Designing a nanobody against an HxlR family regulator

An aspartate sits at the end of a helix, its negative charge just ahead of a short glycine-serine-leucine loop. It is a landmark of our site on the target, a DNA-binding HxlR family transcriptional regulator from Pseudomonadota. Every structure and binding change here is a computed prediction, not an observation.

The target sequence: MPTNSHSVLHCQGEHDHAAQTSCSLGKVIDRLADKWAIMAIAQLSDGSLRFNELMRRLPGVSHRMLTLTVRALERDGIVLRTASHSGPAKVDYTLTELGISLLGPLGHLARWADARQDDIVAARASYDQAETARKETQARQHRL

The starting nanobody: EVQLVESGGGLVQAGGSLRLSCVASGITLGDGLQAWYRQPPGNERDWVATINRRDEIYADSVKGRFTVSRDNAKNTLYLQMNSLEPEDTATYYCWDYRNDIWGQGTLVTVSS

The predicted pose of the binder on its target:
């Protein structure tokens, strides 16, 4: 029976103990792959927010999408929904202890992305230019 | 050069008080998120309190007894611990979210 070293990131292609142990990463990714979930968590790092304030901090999110997002985060124990004690506002959203613990890992990823953003933009532009050229070449060949 | 340094730990009798300090150098704490954690002997690190721009929030076990605060002029995070119990015995750590750095810890021992 072969035995291999496994990283904590490995969840695919492995049929051994590491795949079973690390598949919780796949589940977390499924729940957090929505950009609105990650962005909501980041906004809540400032402290508790009401729904409409959270929505204003997330340009482009719809009311329905944010509703689904905060419900999923609440279901996963990342966000707590509580009754507000100030003014006529009814509900605040706050990061739980579990949600706060995600800020470290997410911060590492965000810092990497920020540091490498220009490289990613350049790679995407190069790919897109090559794809456009390929499609134009194929179109000319079919006319001939 | 970038570091958080905790101080103020020591031996105190139950019912007593201590104030922990966490001095940041090489970074600015600002309005960011910082937290206190503690690690009791032989146990995992537990969350104690968080301060961010809008809120101070606490673990249930310390609510009403502990207060987290920040002095930006001194670039220092504080934890005021009152009504200490033997269960509060732990090494206390501060953490800065933006830079993901931890202090080395300060030991608090509460004797009965």
């Amino acid at each position: 029976m072969p035995t291999n070293s496994h990283s904590v990131l490995h969840c695919q292609g492995e049929h051994d103990h590491a795949a079973q142990t690390s598949c919780s990463l796949g589940k977390v990714i499924d729940r957090l792959a929505d950009k609105w979930a990650i962005m909501a968590i980041a906004q809540l790092s400032d402290g508790s927010l009401r729904f409409n304030e959270l929505m204003r901090r997330l340009p482009g999110v719809s009311h329905r999408m944010l509703t689904l997002t905060v419900r999923a985060l609440e279901r996963d124990g990342i966000v707590l929904r509580t009754a507000s004690h100030s003014g006529p506002a009814k509900v605040d959203y706050t990061l739980t202890e579990l949600g706060i613990s995600l800020l470290g890992p997410l911060g590492h990823l965000a810092r990497w992305a920020d540091a490498r953003q220009d490289d990613i933009v350049a790679a995407r532009a190069s790919y897109d230019q090559a794809e456009t050229a390929r499609k134009e070449t194929q179109a000319r060949q079919h006319r001939l | 050069e970038v570091q958080l340094v905790e101080s103020g730990g020591g031996l105190v009798q139950a019912g007593g008080s201590l104030r922990l300090s966490c001095v940041a150098s090489g970074i600015t704490l600002g309005d960011g998120l910082q937290a206190w954690y503690r690690q009791p002997p032989g146990n995992e690190r537990d969350w104690v309190a968080t301060i961010n721009r809008r809120d101070e929030i606490y673990a249930d076990s310390v609510k009403g007894r502990f207060t987290v605060s920040r002095d930006n002029a001194k670039n220092t995070l504080y934890l005021q611990m009152n009504s200490l119990e033997p269960e509060d015995t732990a090494t206390y750590y501060c953490w800065d979210y933006r830079n993901d750095i931890w202090g080395q810890g300060t030991l608090v021992t509460v004797s009965s």

Numbering runs sequentially along each chain, with no antibody scheme. Every substitution is made in the binder, on the running best. The model cannot place the starting design on the target with confidence.

We begin with leucine in place of Ile57, in CDR2. Note that predicted affinity improves. The binder now has a defined pose, with Leu57 against the target's strand residue Thr94. Leucine branches farther from the backbone than isoleucine and may fit this surface more easily. This becomes the running best.

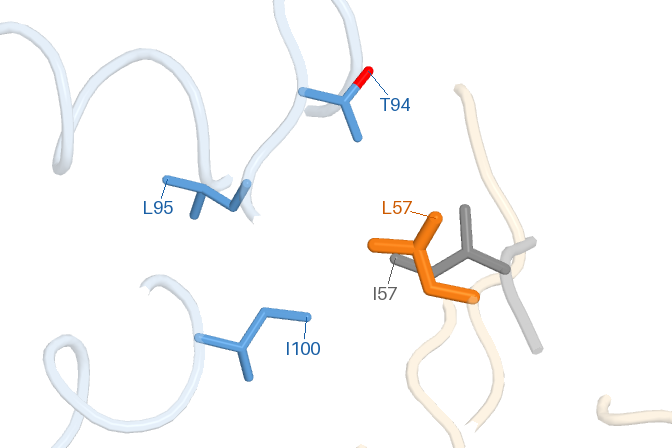
Leucine in place of Ile57 near target Thr94, Leu95 and Ile100, with the old side chain gray, the new one orange and target residues blue. The close-ups each come from a single predicted structure, whose polar contacts are dashed; a bond that most other predictions lack is treated as absent in the text.

The next step puts asparagine in place of Asp55, also in CDR2. Per the model, binding stays about level. Both residues hydrogen-bond to target Ser48, including its backbone, so the charge seems dispensable. Asn55 touches target Gly47, while the binder's Arg54 loses that contact. We keep Asp55.

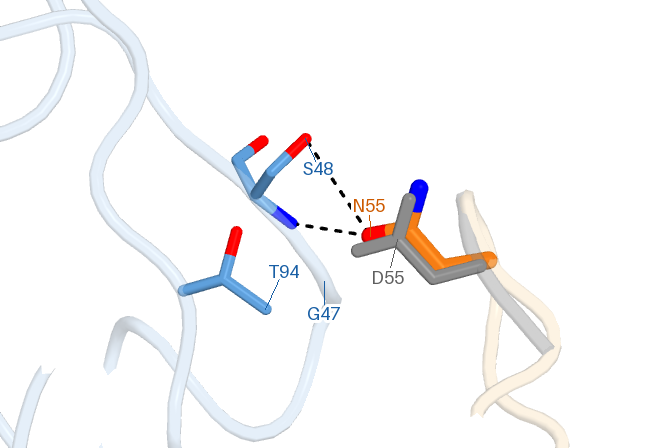
Asparagine in place of Asp55, near target Gly47 and Ser48.

Now take histidine in place of Arg53, tryptophan in place of Arg54, leucine in place of Asp55 and asparagine in place of Tyr97. Swapped into the running best, they greatly impair predicted binding, and no reliable pose remains. The original CDR2 trio hydrogen-bonds along target Asp46 and Ser48, while Tyr97, in CDR3, rests on target Leu103. We cannot single out a cause.

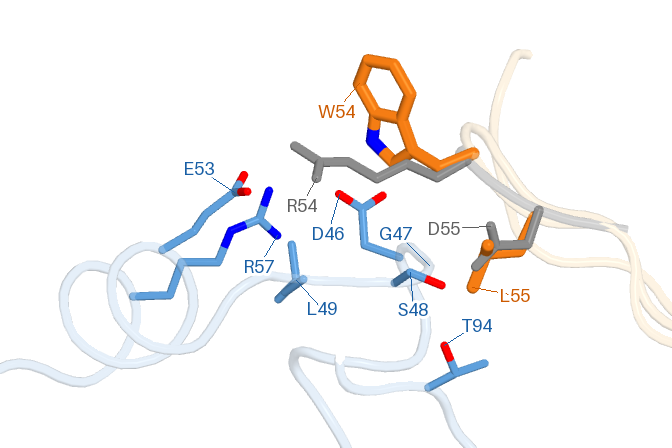
Tryptophan in place of Arg54 and leucine in place of Asp55, laid onto the earlier pose near target Asp46 to Leu49.

Consider glycine in place of Arg53 alone. Predicted affinity weakens sharply, and the pose becomes uncertain. Arg53 lies against target Asp46, forming a salt bridge and a backbone-to-backbone hydrogen bond. Glycine could still make the backbone bond, so the likely costs are the missing side chain and a floppier loop.

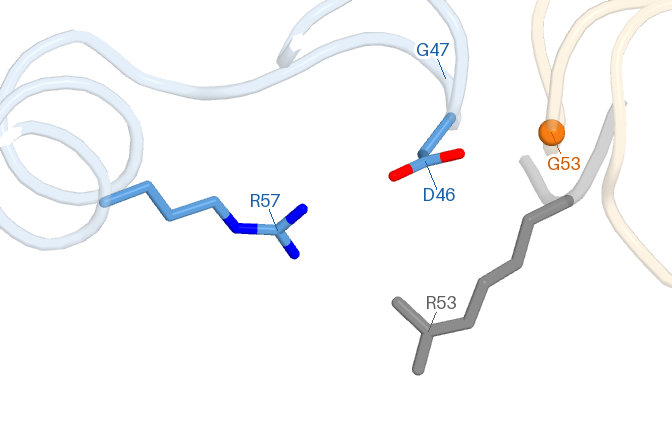
Glycine in place of Arg53, near target Asp46, Gly47 and Arg57.

With glutamate in place of Leu33, in CDR1, modelled binding moves far downward. Leu33 sits against target Ser45, whereas the variant has no dependable placement. A charge is probably costly to bury here.

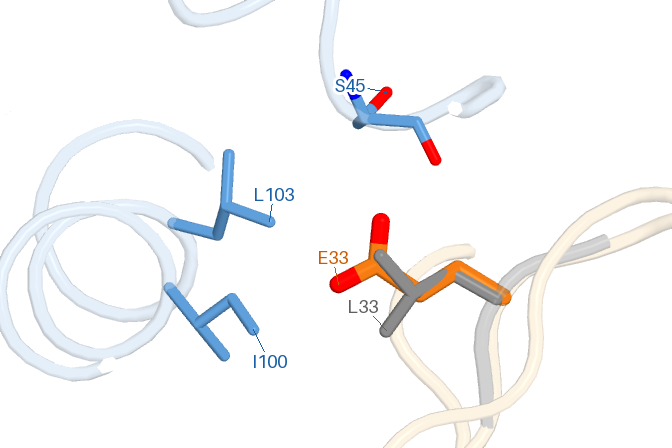
Glutamate in place of Leu33, laid onto the earlier pose near target Ser45 and Leu103.

Next comes serine in place of Leu33. This substitution severely impairs predicted binding, again leaving the pose unresolved. Serine is uncharged, so charge cannot be the whole story. Covering target Ser45 seems to call for a nonpolar side chain.

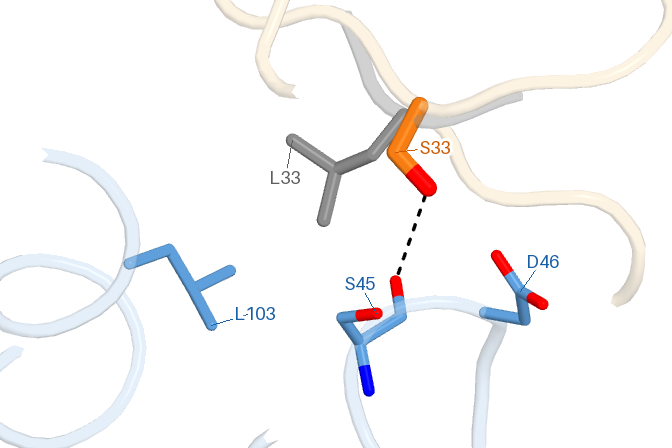
Serine in place of Leu33, near target Ser45, Asp46 and Leu103.

The following step pairs glutamine in place of Leu33 with glutamate in place of Arg54. Note that expected affinity falls steeply, with no trustworthy pose. Glutamine is another polar residue at 33. Arg54 forms a salt bridge with target Glu53, which glutamate would presumably repel. Either change could be responsible.

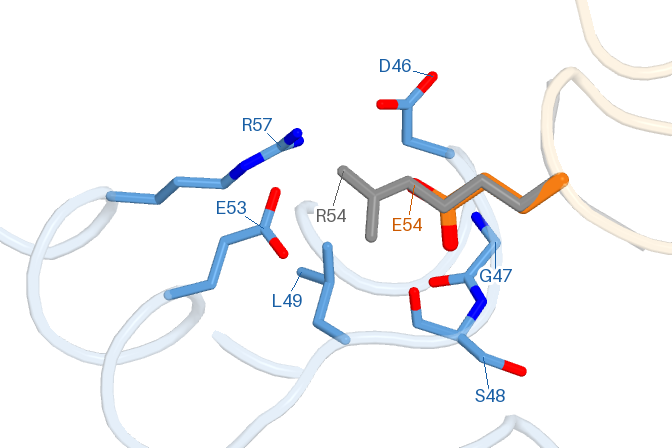
Glutamate in place of Arg54, laid onto the earlier pose near target Asp46, Glu53 and Arg57.

Take glutamate in place of both Arg54 and Asp55, isoleucine in place of Leu57 and phenylalanine in place of Tyr97. Per the model, binding drops a long way, and the placement is unclear. Added negative charge near target Asp46 and Glu53 may hurt, but this step also undoes our first substitution, so the causes are entangled.

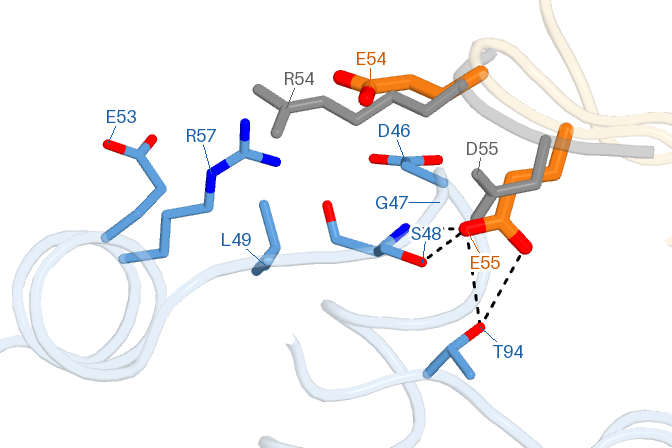
Glutamate in place of Arg54 and Asp55, near target Asp46, Ser48 and Glu53.

Now try proline in place of Leu33, arginine in place of Asn52, valine in place of Tyr97 and leucine in place of Asp100. Together they impair predicted binding and leave the pose in doubt. In the running best, Asn52 hydrogen-bonds to the backbone of target Ser45, and Asp100 engages target His108 and Arg111. Bulky arginine and nonpolar leucine may suit those roles poorly, and proline constrains the backbone, but no effect is isolated.

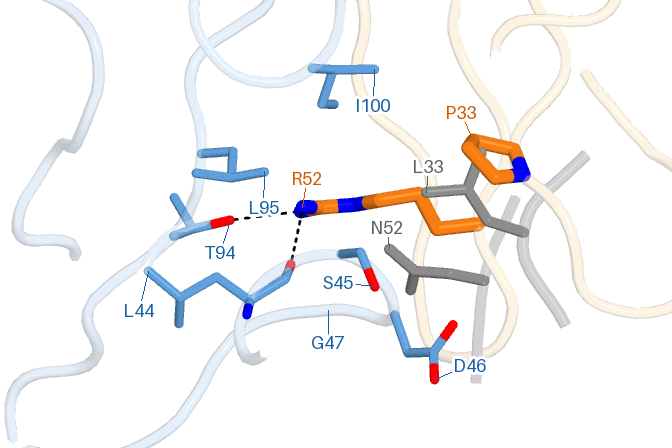
Arginine in place of Asn52 and proline in place of Leu33, near target Ser45 and Asp46.

Consider lysine in place of Arg53 with leucine in place of Tyr97. Predicted affinity improves. Lys53 keeps the packing and backbone bond with target Asp46, giving up the salt bridge but also the close approach to the like-charged target Arg57. Leu97 stays on target Leu103, without the backbone bond to target Arg111. The binder's Arg54 trades its bridge to target Glu53 for packing on Asp46 and a hydrogen bond to the Gly47 backbone. Those salt bridges thus appear optional. Both substitutions enter the running best and share the credit.

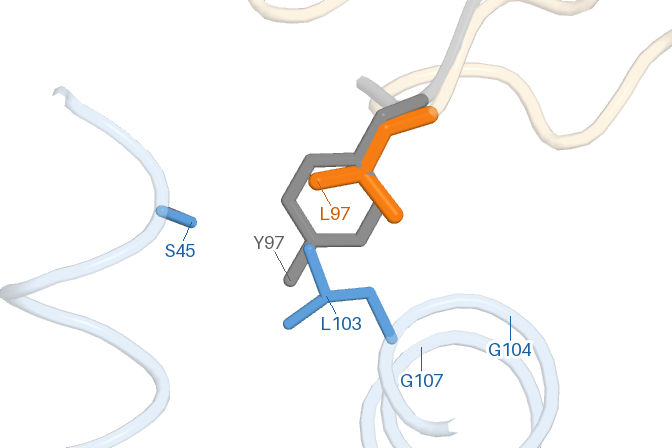
Leucine in place of Tyr97, near target Leu103, Gly104 and Gly107.

The next step combines asparagine in place of Lys53, alanine in place of Asp55, and histidine in place of both Trp95 and Asp100. Modelled binding moves sharply downward, and the pose is no longer secure. Alanine has no side-chain group to bond with target Ser48, and histidine cannot reproduce the salt bridge from Asp100 to target Arg111. Trp95, which covers target Leu103 and Gly104, goes too, so the cause stays open.

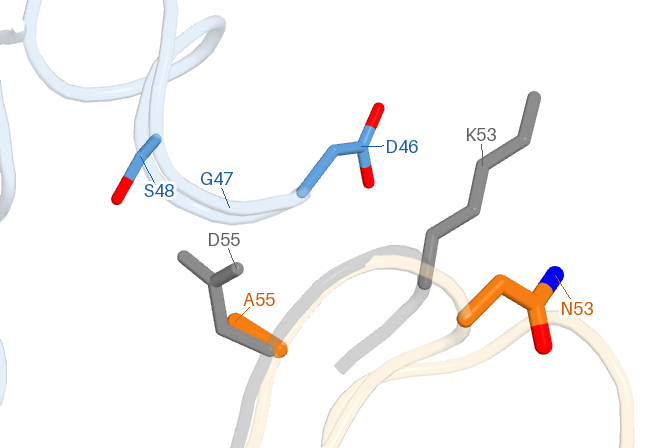
Alanine in place of Asp55 and asparagine in place of Lys53, laid onto the earlier pose near target Asp46, Gly47 and Ser48.

Now take valine in place of Leu33, glycine in place of Trp95, and glutamine in place of both Leu97 and Asn99. Swapped into the running best, they greatly boost predicted binding. Val33, still nonpolar, touches target Leu103 as well as Ser45. Gly95 makes no lasting contact, but Gln97 lies across target Ile100 and Leu103 and bonds backbone to backbone with Gly104. Gln99 only grazes target His108 and Arg111.

Elsewhere, the binder's Tyr37 gains a hydrogen bond to target Glu97, and its Arg98 gains one to Ser45 and a salt bridge with Asp46. Some packing by the binder's Trp47, Asp55 and Asp100 is lost. Removing the bulky tryptophan may let CDR3 settle against the helix, though that is untested on its own. The whole set is carried forward.

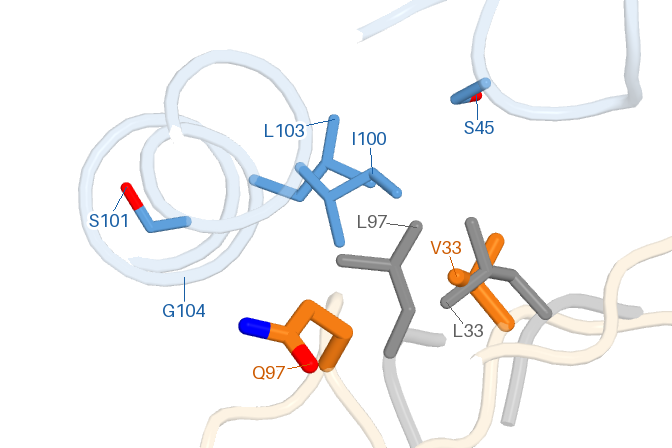
Glutamine in place of Leu97 and valine in place of Leu33, near target Ser45, Ile100, Leu103 and Gly104.

Next is valine in place of Asp55. Note that predicted affinity weakens greatly, and the model cannot settle on a pose. Valine's side chain cannot hydrogen-bond to target Ser48. Since asparagine was tolerated earlier, a small polar group seems to be what matters.

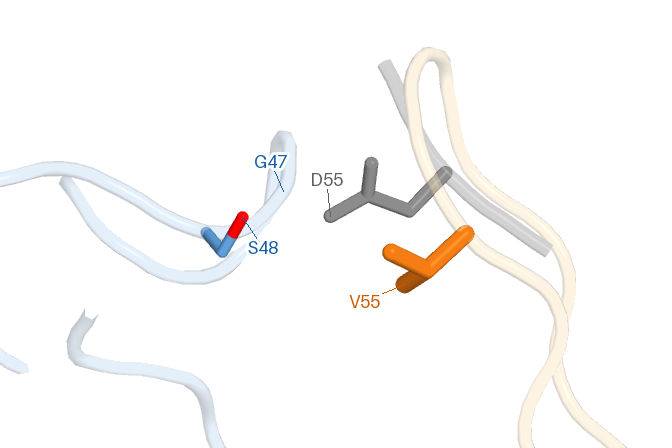
Valine in place of Asp55, near target Gly47 and Ser48.

Consider proline in place of Leu57 with tyrosine in place of Asp100. Per the model, binding falls a long way. Pro57 loses steady contact with target Thr94. Tyr100 still lies on target Gly104 and His108 and reaches Pro2, but the hydrogen bond to His108 disappears. The binder's Arg98 also leaves target Leu103. The new packing, including Asp55 on target Gly47, apparently does not compensate.

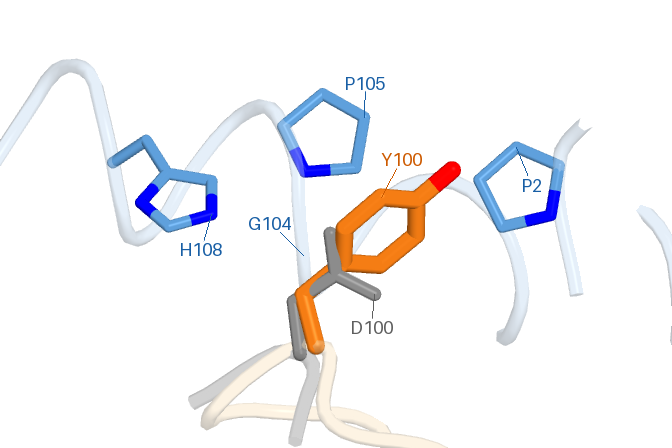
Tyrosine in place of Asp100, near target Pro2, Gly104 and His108.

Now put asparagine in place of Gln99, restoring the original residue. This leaves predicted binding essentially unaltered. Either amide merely brushes target His108 and Arg111, so the earlier large gain probably comes from the other substitutions in that set. We keep Gln99.

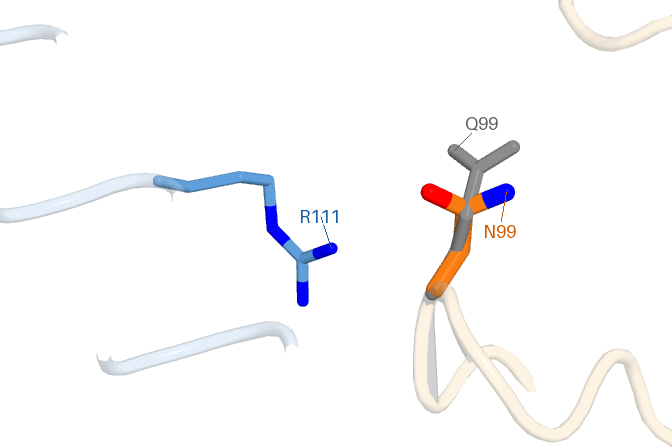
Asparagine in place of Gln99, near target Arg111.

The best design overall carries Val33, Lys53, Leu57, Gly95, Gln97 and Gln99. It is predicted to bind far better than the start, with a confidently modelled interface.

Its sequence: EVQLVESGGGLVQAGGSLRLSCVASGITLGDGVQAWYRQPPGNERDWVATINKRDELYADSVKGRFTVSRDNAKNTLYLQMNSLEPEDTATYYCGDQRQDIWGQGTLVTVSS

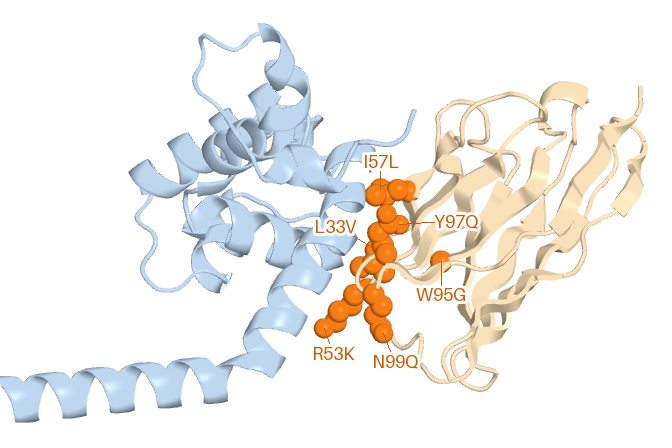
The final complex, with the target pale blue, the binder pale orange and side chains that differ from the start as orange spheres.

What does this target want? Along its stretch from Ser45 to Leu49, the predictions favor a CDR2 rich in hydrogen bonds, many to the backbone: asparagine at 52, long basic side chains at 53 and 54, and aspartate or asparagine at 55. They favor leucine at 57 against target Thr94, and valine or leucine at 33 over target Ser45. Along the target helix from Glu97 to Arg111, they favor Gln97 together with Gly95, supported by Tyr37 and Asp100, while Arg98 also reaches across to target Asp46. Position 99 accepts either amide.

The predictions argue against polar residues at 33, glycine at 53 and nonpolar residues at 55. Glutamate at 54, proline at 33 or 57 and replacements for Asp100 also look unfavorable, though only on the evidence of combined substitutions.